The target was an anti-sigma factor antagonist from Micromonosporaceae, possibly a single domain of the full protein.

Target sequence: MAHFEARTSTTPGRIVVTLTGECDLAAQPELTGVLSAAVRAAPVVVVDVGGLRFLDSTGLHGLVTAHQEARASGRHLYAVNAAGPVATVLDITGIGNLLRPPADDPRLAG

The starting binder was a 79-residue minibinder: MSEEEKEKLKERIKRRLIQEKLLKVVKQVKNVKDLDEVLKKGIKKIAKEGGLPEEEVEKYVEEEKPSLKAIIKVIREEQ

Here is the predicted structure of the unmutated complex.
């Protein structure tokens, strides 16, 4: 029912952040706050984008910024479960490859 | 569906169409300094292809431009 929602789940050695709804300009404060907190709290953050029905350049910017924050601290942030329009956006920009989990050996086609 | 919900859905569909075409245009930008020129041409193309007023497309592009610049810098300058 909310326009956008970010929920966290902690497991040993990682945090999973599950995103639902529309990840756009209105989502930016919650997205950036949740991801920054997750990156600071665990060596690995996995962002599950399978529940998003929309992702624009503002949402992409938030993901990239969190990835850069993680990398600057020797940590990792990945995105998983992209589908539909979200997968298309990640494929077009190449950001899907930037955020790919390291133990995954996919022949990616967006 | 309420009238407000119908308008939100129409706006979401329009944003999705514009965003997909916009990212394809921006994907080819080699240098962030060229972005403004590429976007001016892209707005005309997107509006024509989508059957939308140029002013409306330009509004969406201006909203997205700061993020587009940031995305380009990360992808191109870190490669």
């Amino acid at each position: 029912m909310a326009h956008f929602e970010a929920r966290t789940s902690t497991t040993p050695g990682r945090i999973v952040v599950t995103l639902t709804g529309e990840c756009d300009l209105a989502a930016q404060p919650e997205l950036t706050g949740v991801l920054s907190a997750a990156v600071r709290a665990a060596p690995v953050v996995v962002v599950d984008v399978g529940g998003l029905r929309f992702l624009d350049s503002t949402g992409l910017h938030g993901l990239v910024t969190a990835h850069q924050e993680a990398r600057a601290s020797g940590r990792h942030l990945y995105a998983v479960n992209a589908a539909g329009p979200v997968a298309t956006v990640l494929d077009i920009t190449g950001i899907g490859n930037l955020l790919r989990p390291p133990a995954d050996d996919p022949r990616l086609a967006g | 569906m309420s009238e407000e919900e119908k308008e939100k859905l129409k706006e979401r569909i329009k944003r999705r169409l514009i965003q997909e075409k916009l990212l394809k245009v921006v994907k080819q930008v080699k240098n962030v300094k060229d972005l403004d020129e590429v976007l001016k041409k892209g707005i005309k193309k997107i509006a024509k292809e989508g059957g939308l007023p140029e002013e409306e497309v330009e509004k969406y592009v201006e909203e997205e431009k700061p993020s587009l610049k940031a995305i380009i810098k990360v992808i191109r300058e870190e490669q």

The target's site combined two helical stretches, around Ser57 to Val64 and Pro85 to Ile95, with loops carrying Glu22, Phe54 and Asp56. The binder faced it with helices 1 and 3. All structures and outcomes here came from computation, and none was measured.

## Mutant 1: Glu20Ile

The Glu20Ile mutant was predicted to bind on par with the running best, which was still the starting design. In binder helix 1, Glu20 had rested on the target's Thr88, whereas isoleucine only grazed Pro85, Thr88, Val89 and Ile92. Hydrogen bonds from helix 3 to the target's Thr58 and His61 also disappeared. The greasier side chain apparently sat too loosely to help, and it was not kept.

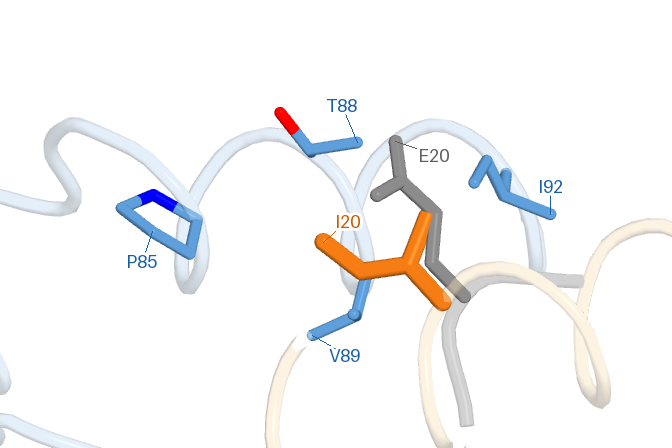
Glu20Ile near Pro85, Thr88, Val89 and Ile92, with the old side chain gray, the new one orange and target residues blue. Each close-up shows one of several predicted models, with close polar atoms joined by dashes; only those that persist from model to model count as bonds in the text.

## Mutant 2: Ala70Gly

All told, the Ala70Gly mutant bound no differently in the model. Ala70, in helix 3, had leaned on the target's His61. Glycine hardly reached that ring, and binder Ser67 lost its hydrogen bond to it. The methyl group seemed to contribute little, though alanine stayed.

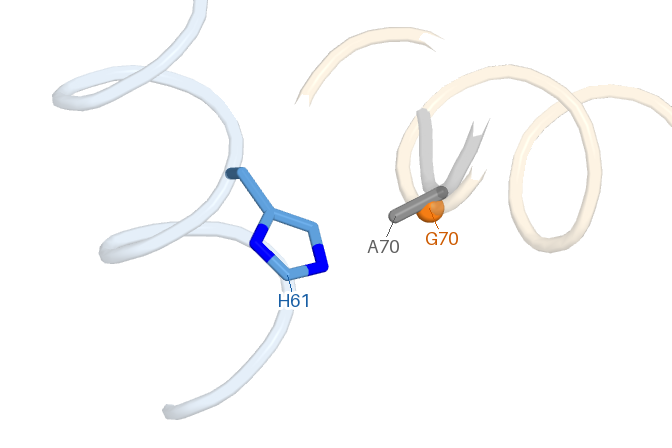
Ala70Gly beside the target's His61.

## Mutant 3: Arg12Lys

Evaluating Arg12Lys suggested unchanged binding. Arg12, in helix 1, had packed against the target's Glu22 and formed a salt bridge with it, while lying near the like-charged Arg53. Lysine kept the bridge without the packing or the close like charge, and binder Arg16 also paired with Glu22. Either positive side chain appeared to serve, and arginine remained.

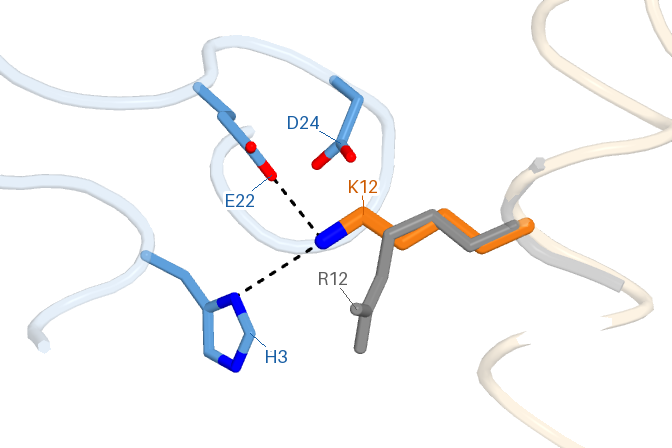
Arg12Lys with the target's His3, Glu22 and Asp24, the old binder laid onto the new pose.

## Mutant 4: Ile71Thr

Ile71Thr brought a large predicted loss of affinity. Ile71, in helix 3, had nestled against the target's Ser57, Leu60 and Ile95. With threonine the model could not place the binder reliably, so no new contacts could be read. A smaller, polar side chain probably suited this largely hydrophobic patch poorly.

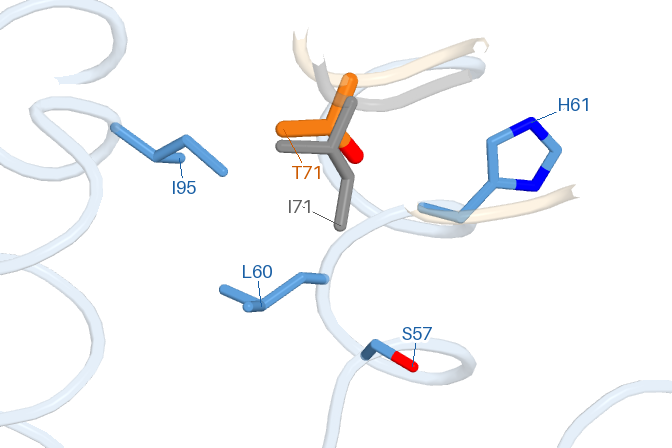
Ile71Thr with the target's Ser57, Leu60, His61 and Ile95.

## Mutant 5: Ser67Val

The Ser67Val mutant was expected to bind more weakly than the running best. Ser67, in helix 3, had touched the target's Ser57 and His61 and hydrogen-bonded to the latter. Valine touched both but could not make the bond, and binder Glu64 lost its hold on the Ser57 backbone. Since the His61 bond had vanished harmlessly in earlier mutants, valine's branched bulk was the likelier problem.

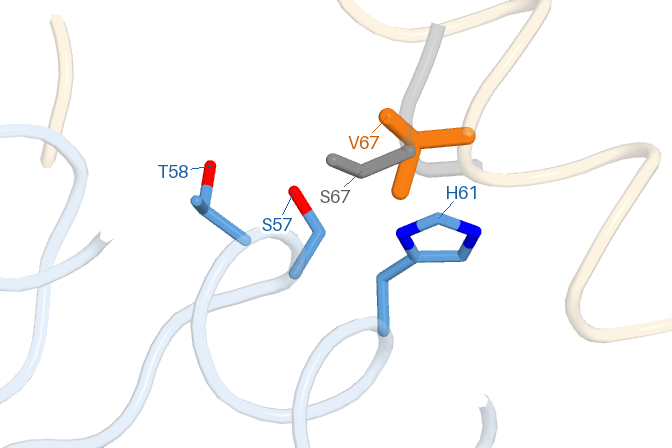
Ser67Val with the target's Ser57, Thr58 and His61.

## Mutant 6: Glu64Gln

Overall, the Glu64Gln mutant bound far more strongly in the prediction, and it became the running best. Glu64, in helix 3, had hydrogen-bonded to the target's Ser57 and Thr58, but at the price of holding its negative charge beside Asp56. Glutamine, similar in shape but neutral, hydrogen-bonded to Asp56 itself and kept the bond to the Ser57 backbone.

Elsewhere, binder Gln19 and Tyr60 gained hydrogen bonds to the target's Ser57 and Asp56 respectively, and binder Glu63 met the target's Leu25. The likely lesson was that an amide can turn repulsion between acids into attraction while filling the same space.

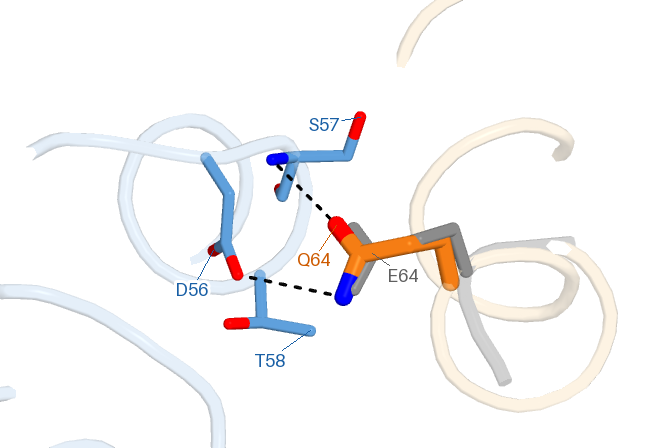
Glu64Gln with the target's Asp56, Ser57 and Thr58.

## Mutant 7: Ser67Ala

Assessment of Ser67Ala pointed to poorer binding than the new running best. Serine now lay against the target's Ser57, Thr58 and His61, still bonded to His61, whereas alanine touched only Ser57. The hydrogen bonds from binder Lys27 to the target's Ile92 and from binder Tyr60 to Asp56 also went. These scattered losses may have added up, and serine stayed.

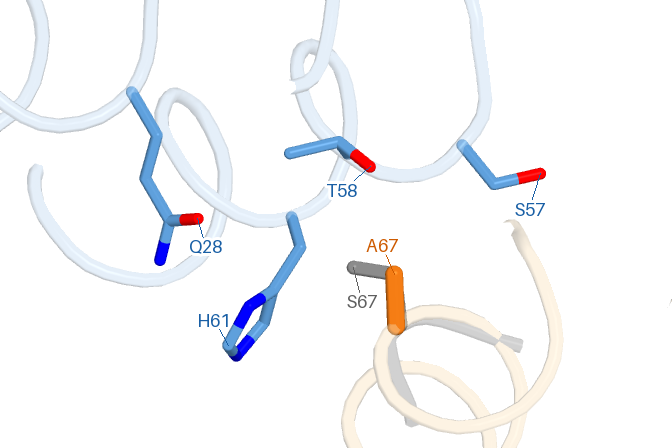
Ser67Ala with the target's Gln28, Ser57, Thr58 and His61.

## Mutant 8: Leu68Lys

For Leu68Lys, predicted affinity fell sharply. Leu68, in helix 3, had packed against the target's Ser57, and the lysine mutant yielded no trustworthy arrangement of the complex. That modest contact hardly explained so large a drop. Leucine may also have supported the binder's own helix packing, where a charge would be costly to bury.

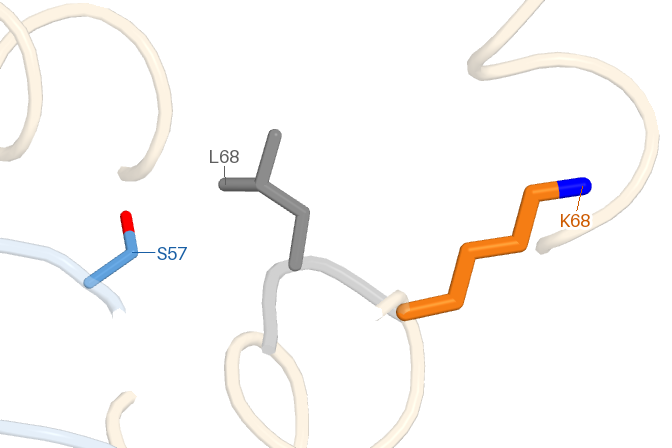
Leu68Lys near the target's Ser57, the mutant laid onto the earlier design's pose.

## Mutant 9: Ala70Gly

Ala70Gly, now alongside Gln64, was predicted to match the running best. Glycine again gave up most of alanine's contact with the target's His61, and binder Ser67 again lost its bond there. Binder Ile71 picked up contact with His61, perhaps compensating. Alanine was retained.

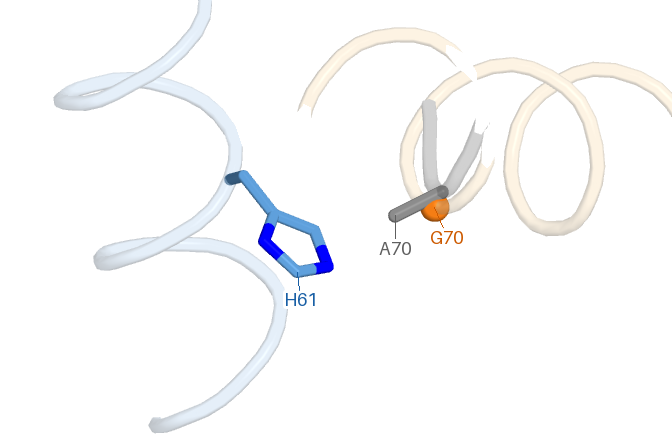
Ala70Gly next to the target's His61.

## Mutant 10: Leu23Trp

On balance, the Leu23Trp mutant bound about as well as the running best in the model. Leu23, in helix 1, had sat on the target's Val89 and Thr93. Tryptophan kept those partners and extended to Asp56, Ser57 and Leu60, while some other helix 1 contacts were lost. There seemed to be room for a large ring but no net reward, so leucine stayed.

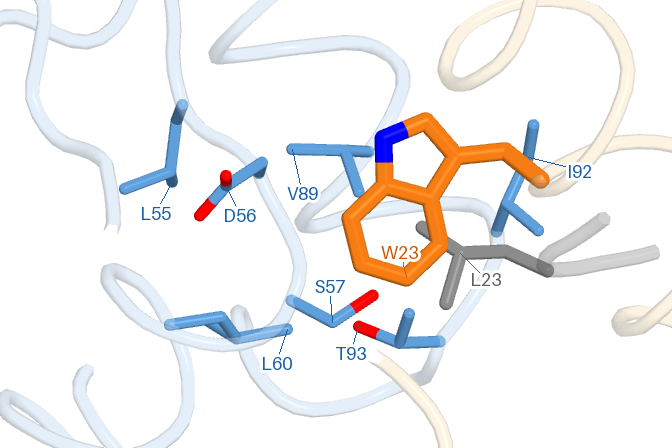
Leu23Trp with the target's Asp56, Ser57, Leu60, Val89 and Thr93.

## Mutant 11: Ser67Thr

Evaluating Ser67Thr suggested much poorer binding. Threonine preserved serine's packing on the target's Ser57, Thr58 and His61, but hydrogen-bonded to Ser57 instead of His61, and binder Gln19 lost its own bond to Ser57. These shifts did not account for the size of the loss. Like valine, threonine branches close to the backbone, a shape that is less comfortable in helices and may have crowded this spot.

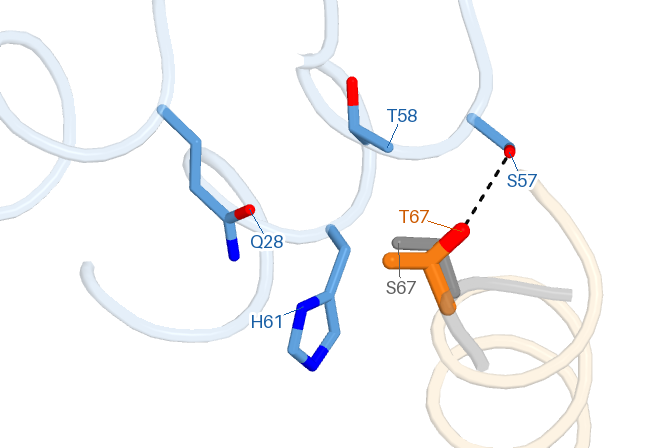
Ser67Thr with the target's Gln28, Ser57, Thr58 and His61.

## Mutant 12: Lys27Arg

Lys27Arg left predicted affinity about level. Lys27, in helix 1, had donated a hydrogen bond to the backbone of the target's Ile92, which arginine merely brushed. That bond was apparently dispensable, but the replacement offered no advantage and was not adopted.

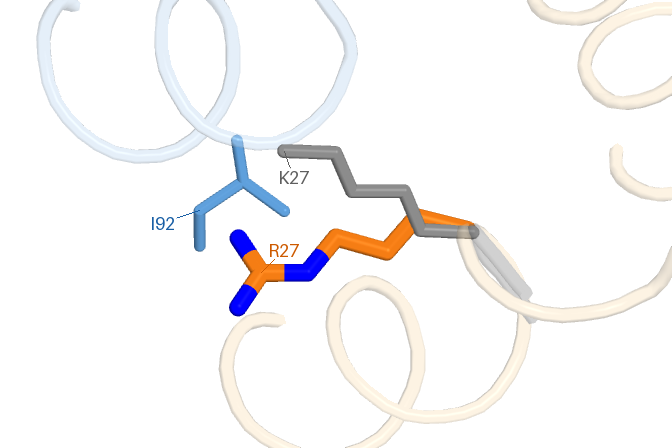
Lys27Arg beside the target's Ile92.

## Mutant 13: Leu23Met

The Leu23Met mutant was expected to show weaker binding than the running best. Methionine left the target's Val89 and Thr93 for Ile92, and binder Glu20 lost contact with Thr88. Leucine and tryptophan had both covered Val89 and Thr93, suggesting that occupying this patch mattered more than hydrophobicity alone.

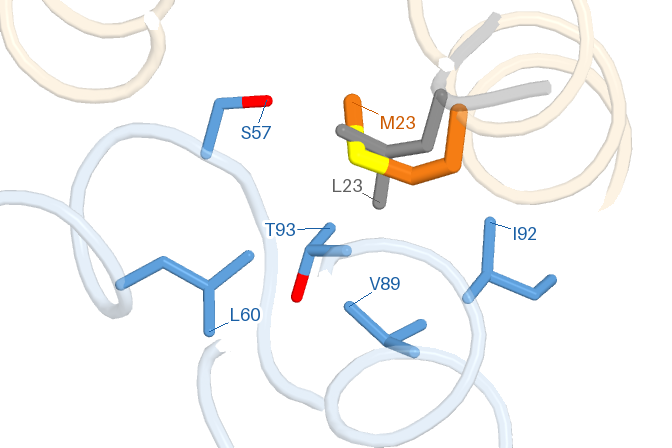
Leu23Met with the target's Ser57, Leu60, Val89, Ile92 and Thr93.

## Mutant 14: Lys24Arg

All told, the Lys24Arg mutant was predicted to bind more strongly, and it became the running best. Both side chains lay against the target's Ile92 from helix 1, so the local contact did not explain the gain. Elsewhere, binder Gln19 reached the target's Phe54, Leu23 reached Leu60 and Gln64 added a hydrogen bond to Ser57, while a few contacts lapsed, including the bond from binder Tyr60 to Asp56. Arginine may have subtly changed how the binder sat.

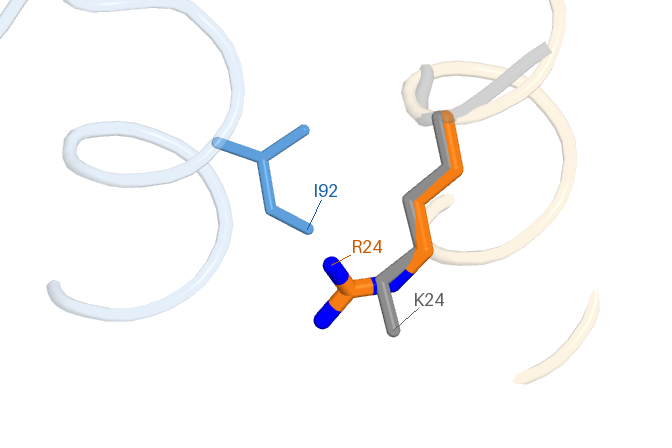
Lys24Arg beside the target's Ile92.

## Mutant 15: Ser67Ala

Assessing Ser67Ala with both Gln64 and Arg24 present suggested unchanged binding. Alanine again touched only the target's Ser57, giving up Thr58 and the bond to His61, but this time no contacts were lost elsewhere. Its earlier cost therefore seemed to depend on the rest of the binder. Serine was kept.

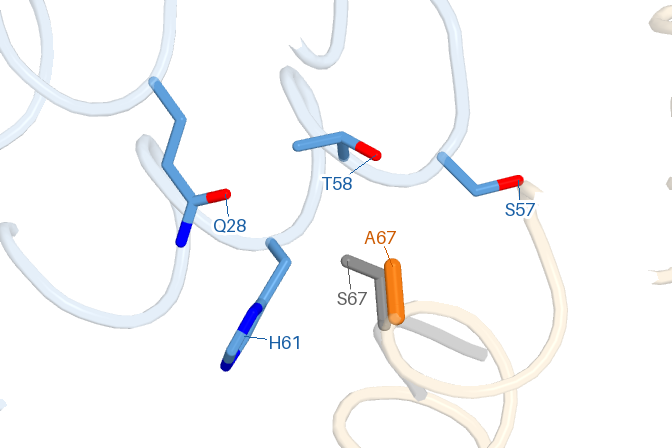
Ser67Ala near the target's Gln28, Ser57, Thr58 and His61.

## Mutant 16: Glu78Met

Glu78Met gave predicted parity with the running best. Near the end of helix 3, Glu78 had touched the target's Gly94 and Leu98, whereas methionine touched only Leu98. This position seemed indifferent to trading an acid for a hydrophobic side chain, and glutamate remained.

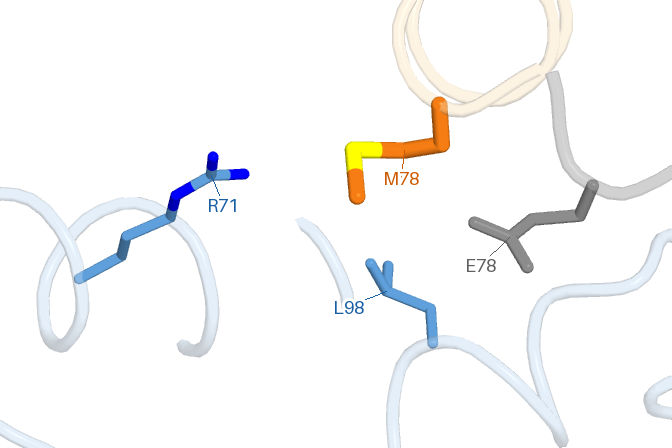
Glu78Met with the target's Arg71 and Leu98, the old binder laid onto the new pose.

## The final design

The best design was mutant 14, carrying Glu64Gln and Lys24Arg. It was predicted to bind far better than the starting binder, with a confidently modelled interface.

Final sequence: MSEEEKEKLKERIKRRLIQEKLLRVVKQVKNVKDLDEVLKKGIKKIAKEGGLPEEEVEKYVEEQKPSLKAIIKVIREEQ

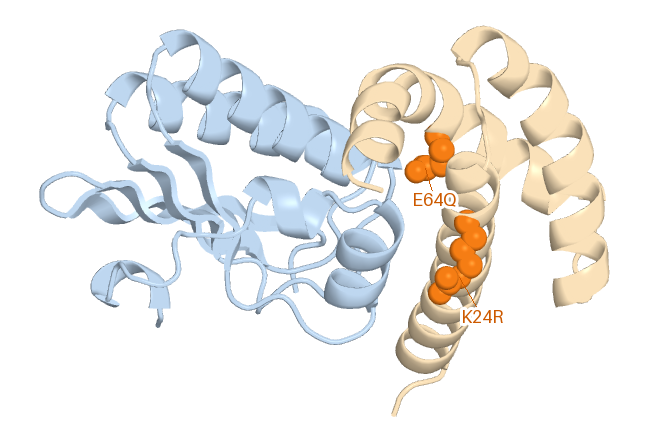
The whole final complex, with the target pale blue, the binder pale orange and the side chains that differ from the start as orange spheres.

## What this target wants

Most clearly, the predictions favored a neutral amide over an acid at binder position 64, facing the target's Asp56 and Ser57. They also favored hydrophobic Leu68 and Ile71 in helix 3, where lysine and threonine, respectively, were very costly. Position 67, near the target's His61, preferred a small, unbranched residue: serine was safest, alanine depended on context, and valine and threonine were best avoided.

In helix 1, the predictions favored leucine or tryptophan over methionine at position 23, covering the target's Val89 and Thr93, and arginine over lysine at position 24, against Ile92. Either positive residue suited position 12, opposite the target's Glu22. Positions 20, 27, 70 and 78 tolerated the replacements tried but gained nothing from them.